This site asks a binder to do two jobs at once. Much of the target's surface here is greasy helix, which rewards nonpolar side chains that can shed water. Acidic side chains sit close by and call for positive charge, while scattered hydroxyls offer hydrogen bonds to whatever polar group can reach them. The target is DUF724 domain-containing protein 4-like from Camelina sativa, and the binder is a nanobody, a single antibody domain that makes contact mainly through three loops, CDR1 to CDR3. Everything below, poses and outcomes alike, comes from computation; nothing was tested at the bench.

Target sequence: MTLILYTIKAILIVDVPPPGSGEDIVLPFTKTLDYWKEYELSEFYNRIPQRPHFRPLFYSLGIFREWVALSLTMTFIELTKIVDDIGEDTPRSKLDGYKEASEMLEEHGFDVKAPLSRIKELLSVVKNGLKNIIEEQKGVEKDV

Starting nanobody: EVQLVESGGGLVQAGGSLRLSCVASGIDIRFHFLAWYRQPPGNERDWVATIAGGLTKYADSVKGRFTVSRDNAKNTLYLQMNSLEPEDTATYYCWDFVRQIWGQGTLVTVSS

Predicted structure:
Amino acid sequence: MTLILYTIKAILIVDVPPPGSGEDIVLPFTKTLDYWKEYELSEFYNRIPQRPHFRPLFYSLGIFREWVALSLTMTFIELTKIVDDIGEDTPRSKLDGYKEASEMLEEHGFDVKAPLSRIKELLSVVKNGLKNIIEEQKGVEKDV
Amino acid sequence: EVQLVESGGGLVQAGGSLRLSCVASGIDIRFHFLAWYRQPPGNERDWVATIAGGLTKYADSVKGRFTVSRDNAKNTLYLQMNSLEPEDTATYYCWDFVRQIWGQGTLVTVSS
Repeated sequence: MTLILYTIKAILIVDVPPPGSGEDIVLPFTKTLDYWKEYELSEFYNRIPQRPHFRPLFYSLGIFREWVALSLTMTFIELTKIVDDIGEDTPRSKLDGYKEASEMLEEHGFDVKAPLSRIKELLSVVKNGLKNIIEEQKGVEKDV
Repeated sequence: EVQLVESGGGLVQAGGSLRLSCVASGIDIRFHFLAWYRQPPGNERDWVATIAGGLTKYADSVKGRFTVSRDNAKNTLYLQMNSLEPEDTATYYCWDFVRQIWGQGTLVTVSS
């Protein structure tokens, strides 16, 4: 491991405020992109406000932290819209991807309780449907 | 398990074009922050291009010549490289900032 990589790891270790110390969130980056102003004034934000902490980004390279935070924010918006429209016919592979994305967002402090609960509910329906098909196949084999 | 697998590298003449692919498994690339890096012979890895949430960003050295894109149905990240120069010779890597994983790389050689 090169000295540069070791030094970067040491610099990226930063104390974060404990939970419940108030509403003061210390972000691992400074908001410099015009996107934040546009997002925070949007109708979507007014309906579904978010205050993610982005704490995992303290372990990322500083020059990309804001970009990663912006991409996570766009992912939250997209995931919210997708989950509003999914139903019981959604393939399991897509539901697994939505679940993984939701858990990633939760790690960064987004409130994803509603979409994650819906995804888990649909995953339960898919499993029960497969179980019922398997039970029907076993019944047919017994008759033979 | 999460894997990134690059392909499409090869030998090309200066001024030519090449398209690289990075096939992801174990993640949905729609929800990830992906980038291309390159490592010229004897040098460190340099950032090339990033795509995340419909946003793209490029290193100054490749702006106007390279285009990053994705095909969500194939779970694949692309790098379209046009007007290639000998200085573009490198091993190209796919990187996921969210999972902090690299692909194995694909070699691009640009001859003069």

Residues are numbered sequentially along each chain, not by an antibody scheme. In the starting model, the nanobody's Phe31 and Phe33 (CDR1) and Phe97 (CDR3) covered greasy parts of the target, while Arg99 (CDR3) formed a salt bridge with target Glu100. This was the first baseline.

The first design made two replacements in CDR2: glycine 53 to glutamine and lysine 57 to asparagine. Gly53 had only grazed target Met74, and Lys57 had rested on Trp67. The pair was predicted to strengthen binding, and both were carried into the new baseline. Gln53 now lay on Met74 and hydrogen-bonded to Thr75, while Asn57 had no lasting contact. The pose also shifted, bringing Ile27 against Glu100. Gln53's new polar contact may have helped, but the two changes were not separated.

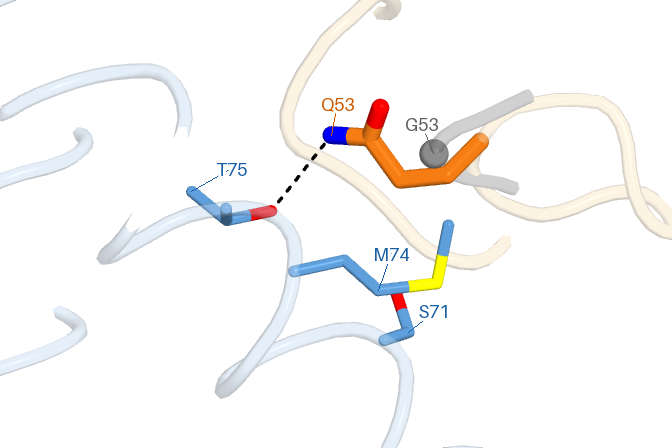
Glycine 53 to glutamine, with the old side chain in gray, the new one in orange and target Ser71, Met74 and Thr75 in blue. These views use one predicted model apiece and draw its polar contacts as dashes; the text goes by what most predictions agree on, which may be fewer bonds.

Next came phenylalanine 33 to leucine in CDR1 with arginine 99 to lysine in CDR3. Phe33 had covered Trp67, Val68 and Ser71; Arg99 had paired with Glu100 and Glu107. Predicted affinity decreased sharply, and the baseline stood. The model could not place this nanobody reliably, so there were no new contacts to read and no way to divide the blame.

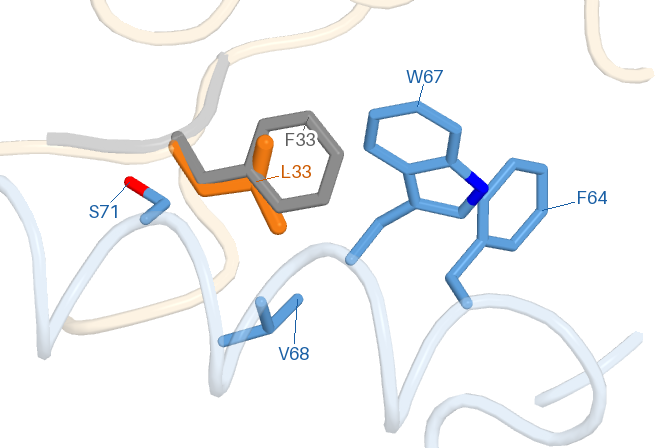
Phenylalanine 33 to leucine, laid onto the earlier design's pose, near target Phe64, Trp67, Val68 and Ser71.

Another design changed phenylalanine 97 to histidine in CDR3, where the old ring had touched Leu61, Phe64 and Val68. It was inferior by the score, and the baseline was kept. His97 still reached Phe64 and Val68 but not Leu61, and Gln53 lost its hydrogen bond to Thr75. A more polar ring is probably less at home on this greasy patch.

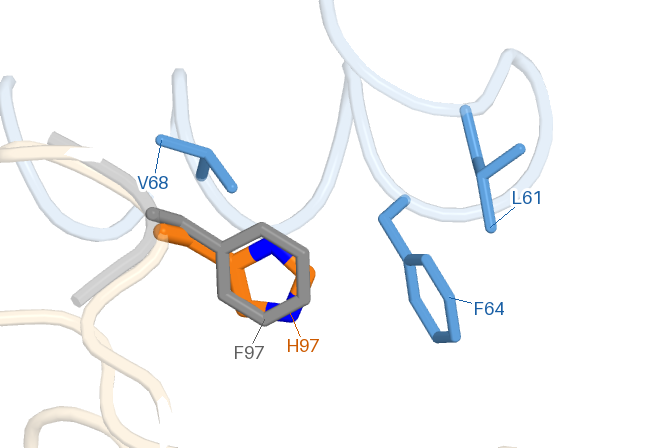
Phenylalanine 97 to histidine, beside target Leu61, Phe64 and Val68.

Two CDR1 replacements followed: isoleucine 27 to tyrosine and phenylalanine 33 to leucine. Ile27 had leaned on Glu100, and Phe33 on Trp67, Val68 and Ser71. Together they were predicted to weaken binding, so neither was kept. Tyr27 held no stable contact, and Leu33 kept only Val68. Gln100 also lost its hydrogen bond to Ser60. Leucine's smaller side chain may simply have covered less, though Tyr27 could share the fault.

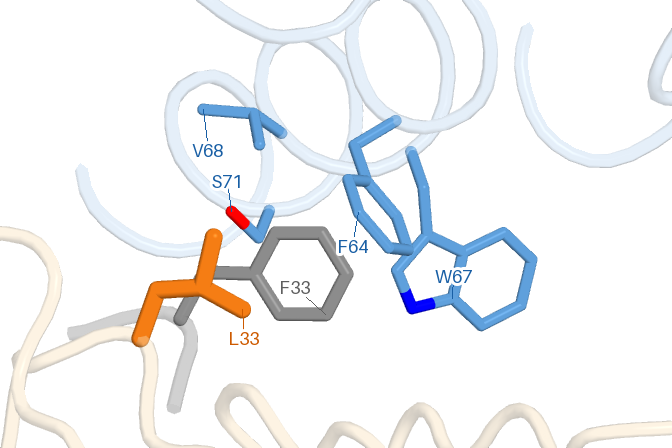
Phenylalanine 33 to leucine, with target Phe64, Trp67, Val68 and Ser71.

The following design paired glycine 26 to serine with isoleucine 27 to leucine, both in CDR1. Gly26 had made slight contact with Glu100, and Ile27 had rested more firmly on the same residue. The score put this design below the baseline, which was retained. Ser26 still only brushed Glu100, Leu27 now did no more, and the Gln100 hydrogen bond to Ser60 was gone. The looser fit around Glu100 is a plausible cause, but which replacement began it is unclear.

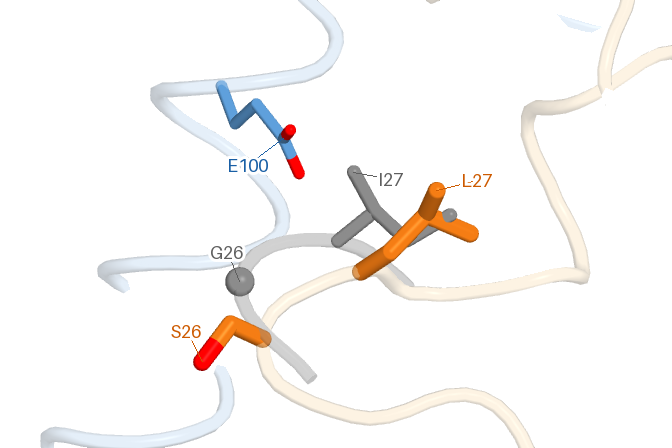
Isoleucine 27 to leucine and glycine 26 to serine, close to target Glu100.

Glycine 26 to glutamate was then tried alone, at the same CDR1 position grazing Glu100. It was predicted to impair binding, and the baseline did not change. Glu26 made no lasting contact, and Phe97 lost its touch on Leu61. The likely reason is charge: a second acid was placed near the target's own.

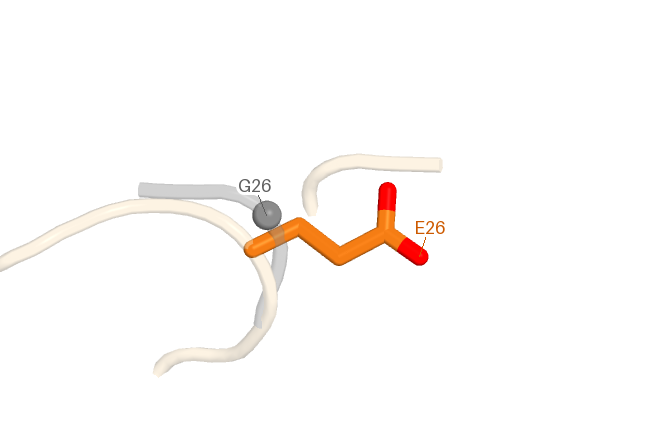
Glycine 26 to glutamate, with no target residue close enough to be drawn.

A single replacement came next, phenylalanine 33 to methionine, in the CDR1 position that covered Trp67, Val68 and Ser71. Predicted affinity increased, and Met33 was carried forward. It touched the same three residues, while Phe97 lost contact with Leu61. The contacts do not explain the gain; a flexible, nonpolar side chain may fit this spot better than a rigid ring.

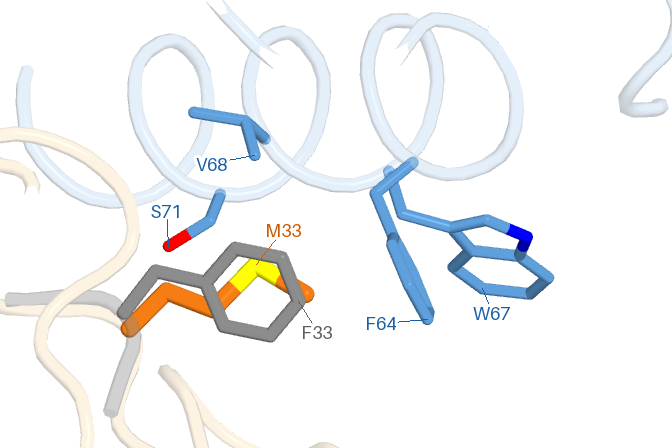
Phenylalanine 33 to methionine, over target Phe64, Trp67, Val68 and Ser71.

On that baseline, phenylalanine 97 was replaced by tyrosine. The CDR3 ring had been resting on Phe64 and Val68. Binding was predicted to be far weaker, and Phe97 stayed. Yet Tyr97 touched the same two residues, so the contacts give no reason. The added hydroxyl may have sat poorly among nonpolar neighbors.

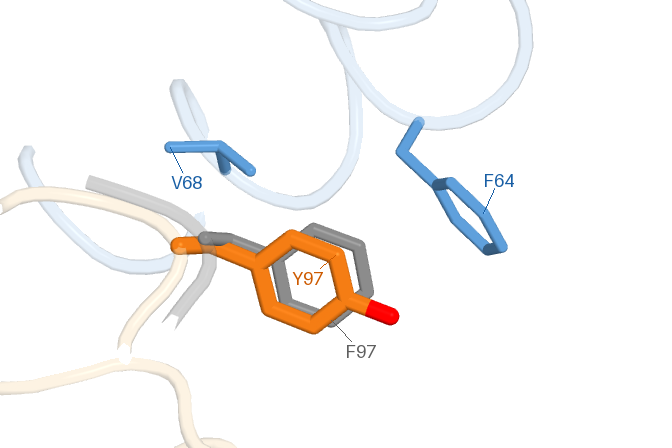
Phenylalanine 97 to tyrosine, against target Phe64 and Val68.

Back in CDR1, arginine 30 to lysine was combined with phenylalanine 31 to glycine. Arg30 had formed a salt bridge with Glu78 and touched Ile82. Phe31 had covered Thr75, Leu79, Ile82, Tyr98 and Ala101, with its backbone hydrogen-bonded to Thr75. The design was far inferior by the score, and the baseline held. The nanobody settled in a different pose, where Lys30 had no firm contact and Gly31 merely skimmed Tyr35, Tyr39 and Met74. Losing a large aromatic side chain probably mattered, although the lysine came with it.

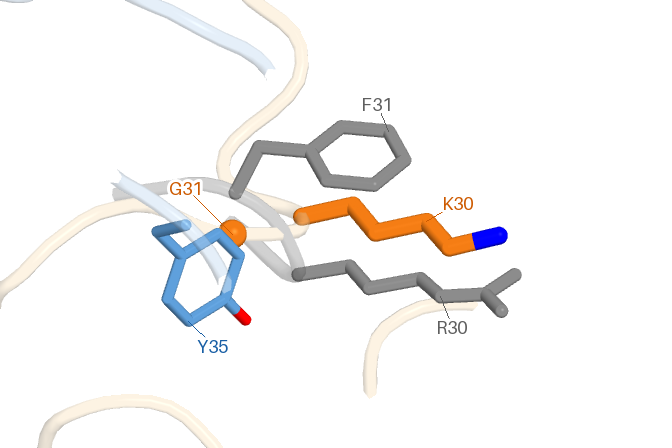
Phenylalanine 31 to glycine and arginine 30 to lysine, with the old binder laid onto the new pose and target Tyr35 shown.

In CDR3, valine 98 to phenylalanine was the next replacement; Val98 had touched only Met104. It was predicted to improve binding, and Phe98 joined the baseline. The new ring spread over Val68, Ser71, Leu72 and Met104, and Arg99 now formed a salt bridge with Glu107. The larger nonpolar surface is the likely source of the gain.

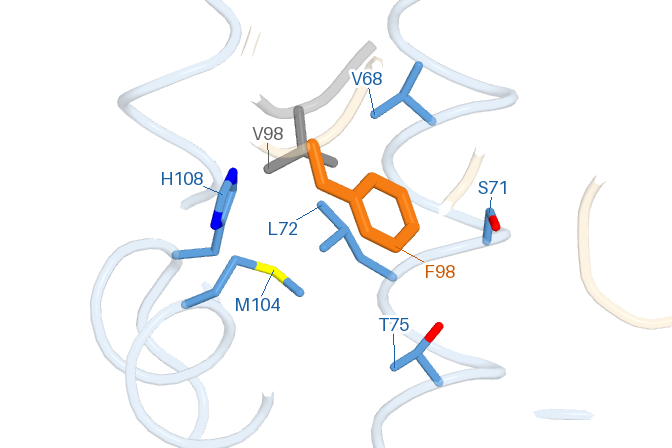
Valine 98 to phenylalanine, among target Val68, Ser71, Leu72, Thr75, Met104 and His108.

Methionine 33 to leucine and phenylalanine 98 to histidine were then made together. Met33 had covered Trp67, Val68 and Ser71, and Phe98 the four residues just described. Predicted affinity decreased, so both originals stayed. Leu33 kept only Val68 and His98 only Met104, while Ile27 came away from Glu100. Smaller or more polar side chains probably buried less greasy surface, but the two effects cannot be separated.

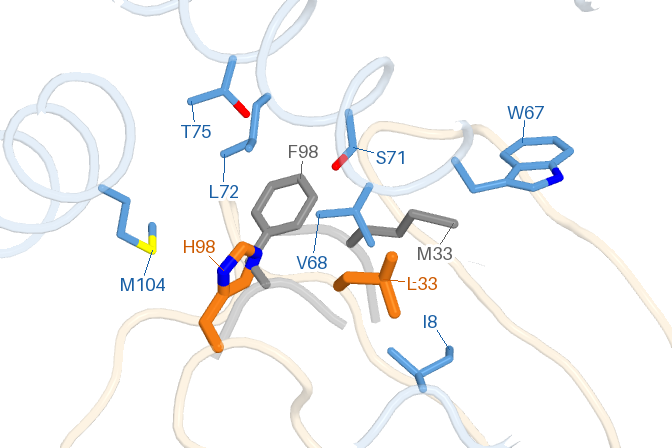
Phenylalanine 98 to histidine and methionine 33 to leucine, with target Ile8, Trp67, Val68, Ser71, Leu72, Thr75 and Met104.

Another CDR3 pair was tryptophan 95 to aspartate and phenylalanine 98 to tryptophan. Trp95 had only brushed Leu61; Phe98 was the broad contact described above. The pair was predicted to weaken binding greatly, and the baseline remained. Asp95 touched nothing steadily. Trp98 gained His108 but lost Ser71, and Arg99 lost its salt bridge with Glu107. Putting a charge in place of a greasy ring may have hurt, though Trp98 could have contributed.

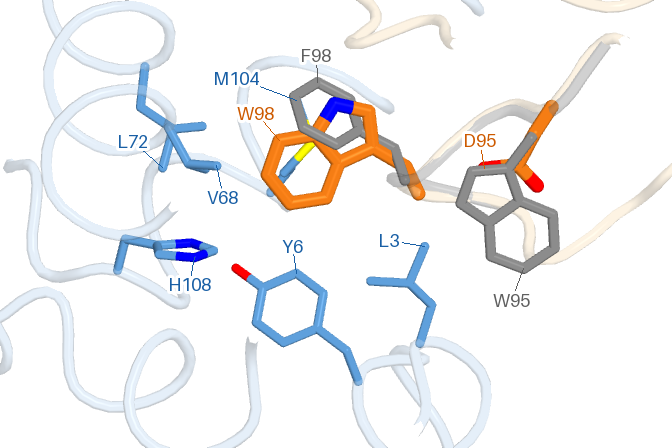
Phenylalanine 98 to tryptophan and tryptophan 95 to aspartate, with the old binder laid onto the new pose beside target Leu3, Tyr6, Val68, Leu72, Met104 and His108.

CDR2 was revisited with glutamine 53 to asparagine and threonine 56 to isoleucine. Gln53 had lain on Met74 and Glu78, while Thr56 had no lasting contact. This design was superior by the score, and both replacements entered the baseline. Asn53 hydrogen-bonded to Ser71 and Thr75 and still touched Met74; Ile56 remained clear of the target. Against that, Arg30 lost its salt bridge with Glu78 and ended near Lys94, a like charge. The new hydrogen bonds may account for the gain, but Ile56 was not tested alone.

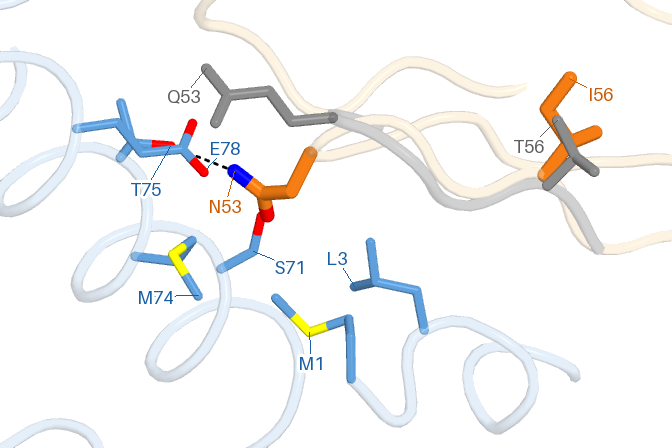
Glutamine 53 to asparagine and threonine 56 to isoleucine, with the old binder laid onto the new pose near target Met1, Leu3, Ser71, Met74, Thr75 and Glu78.

Arginine 99 to tyrosine tested CDR3's charged contact, the residue that paired with Glu100 and Glu107 and lay on Met104. Predicted affinity dropped steeply, and Arg99 was retained. No dependable pose emerged, so the new contacts are unknown. Tyrosine has no positive charge to offer two acids, which is the probable reason.

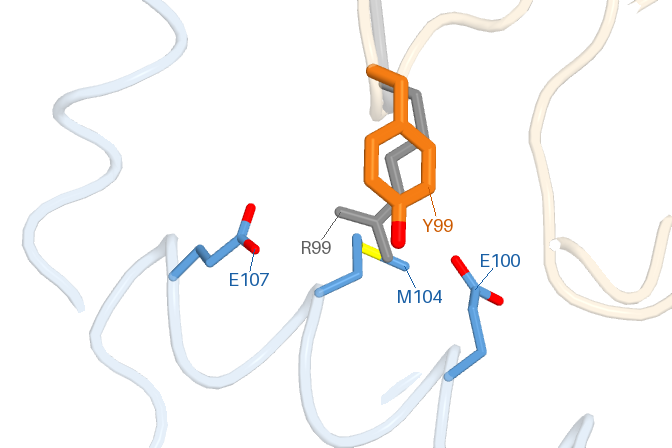
Arginine 99 to tyrosine, laid onto the earlier design's pose with target Glu100, Met104 and Glu107.

The next design combined asparagine 53 to glutamine with glycine 54 to lysine in CDR2. Asn53 had bonded to Ser71 and Thr75 and touched Met74; Gly54 had no firm contact. Binding was predicted to be weaker, and the baseline was unchanged. Locally there was more contact: Gln53 hydrogen-bonded to Thr75 and Glu78, Lys54 hydrogen-bonded to Tyr39, and Arg30 regained Glu78. But the pose shifted, and Ile27 lost Glu100, Phe97 lost Phe64 and Phe98 lost Ser71. The new polar contacts perhaps came at the expense of greasy ones.

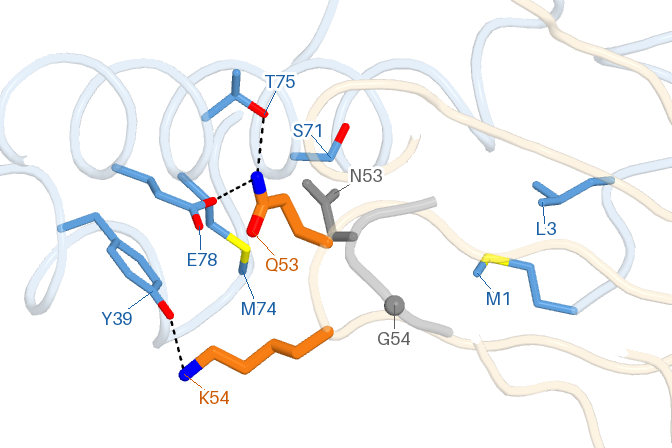
Asparagine 53 to glutamine and glycine 54 to lysine, around target Met1, Leu3, Tyr39, Ser71, Met74, Thr75 and Glu78.

Phenylalanine 97 to tyrosine was tried again, now alongside Phe98 and Asn53. The old ring still lay on Phe64 and Val68. Predicted binding was essentially unchanged, so the baseline stayed as it was. Tyr97 kept Val68 but not Phe64, while Gln100 reached Tyr59 and Arg30 moved away from Lys94. These small losses and gains may have balanced out.

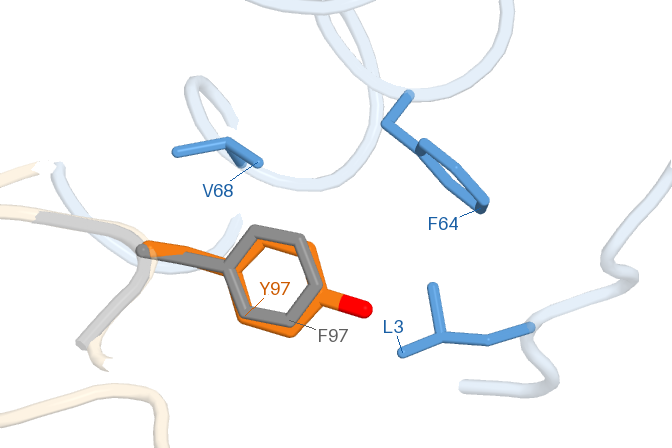
Phenylalanine 97 to tyrosine, near target Leu3, Phe64 and Val68.

The last design joined methionine 33 to phenylalanine with phenylalanine 97 to tyrosine. Met33 had been touching Val68, and Phe97 both Phe64 and Val68. It was predicted to impair binding, and neither replacement was kept. Phe33 covered Phe64, Trp67 and Val68, and Tyr97 hydrogen-bonded to Ser60, yet Ile27 lost Glu100 and Asn53 lost its bond to Ser71. As Tyr97 alone had changed little, the return of Phe33, or the pairing, is the likelier cause.

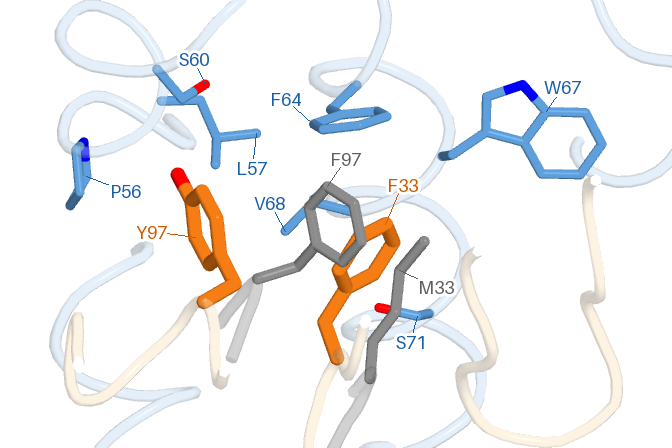
Phenylalanine 97 to tyrosine and methionine 33 to phenylalanine, with target Pro56, Leu57, Ser60, Phe64, Trp67, Val68 and Ser71.

The best design overall was therefore the one that introduced Asn53 and Ile56, on top of Met33, Asn57 and Phe98. Its predicted binding was far stronger than the starting nanobody's.

Best nanobody: EVQLVESGGGLVQAGGSLRLSCVASGIDIRFHMLAWYRQPPGNERDWVATIANGLINYADSVKGRFTVSRDNAKNTLYLQMNSLEPEDTATYYCWDFFRQIWGQGTLVTVSS

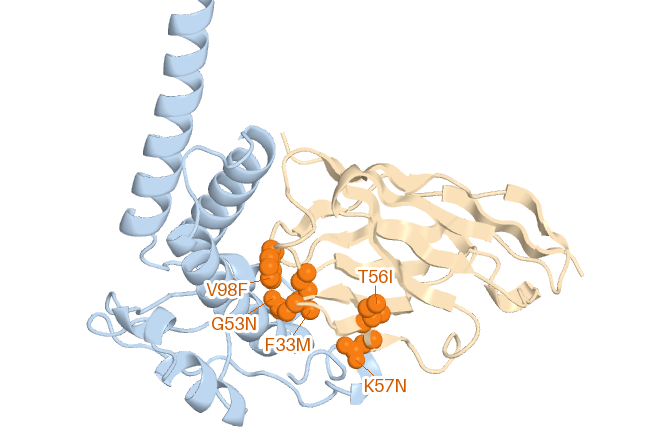
The whole complex, with the target in pale blue, the binder in pale orange and the side chains that differ from the start as orange spheres.

Taken together, the predictions favor a greasy core with a positive charge beside it. At binder position 98, a large nonpolar ring suits target Val68, Leu72 and Met104: phenylalanine beat valine, while histidine and tryptophan fell short only in company with other changes. Position 33 favors methionine over phenylalanine; leucine never did well there, though it was never tried alone. Position 97 favors phenylalanine. Histidine was worse, and tyrosine ranged from far worse to neutral depending on its surroundings. Phe31 covers a wide nonpolar area and looks worth keeping, although its one replacement came with another.

Arginine at position 99 appears to be the key charged contact, facing Glu100 and Glu107. Tyrosine failed there alone, and lysine failed alongside Leu33. Near Glu100, the predictions disfavor adding an acid at position 26 and lean toward keeping Ile27. At position 53, a short polar side chain such as asparagine is favored, within reach of Ser71 and Thr75, though each test there included a second change. Finally, extra polar contacts are not a gain in themselves: the predictions advise against buying them with a shift that loosens the greasy core.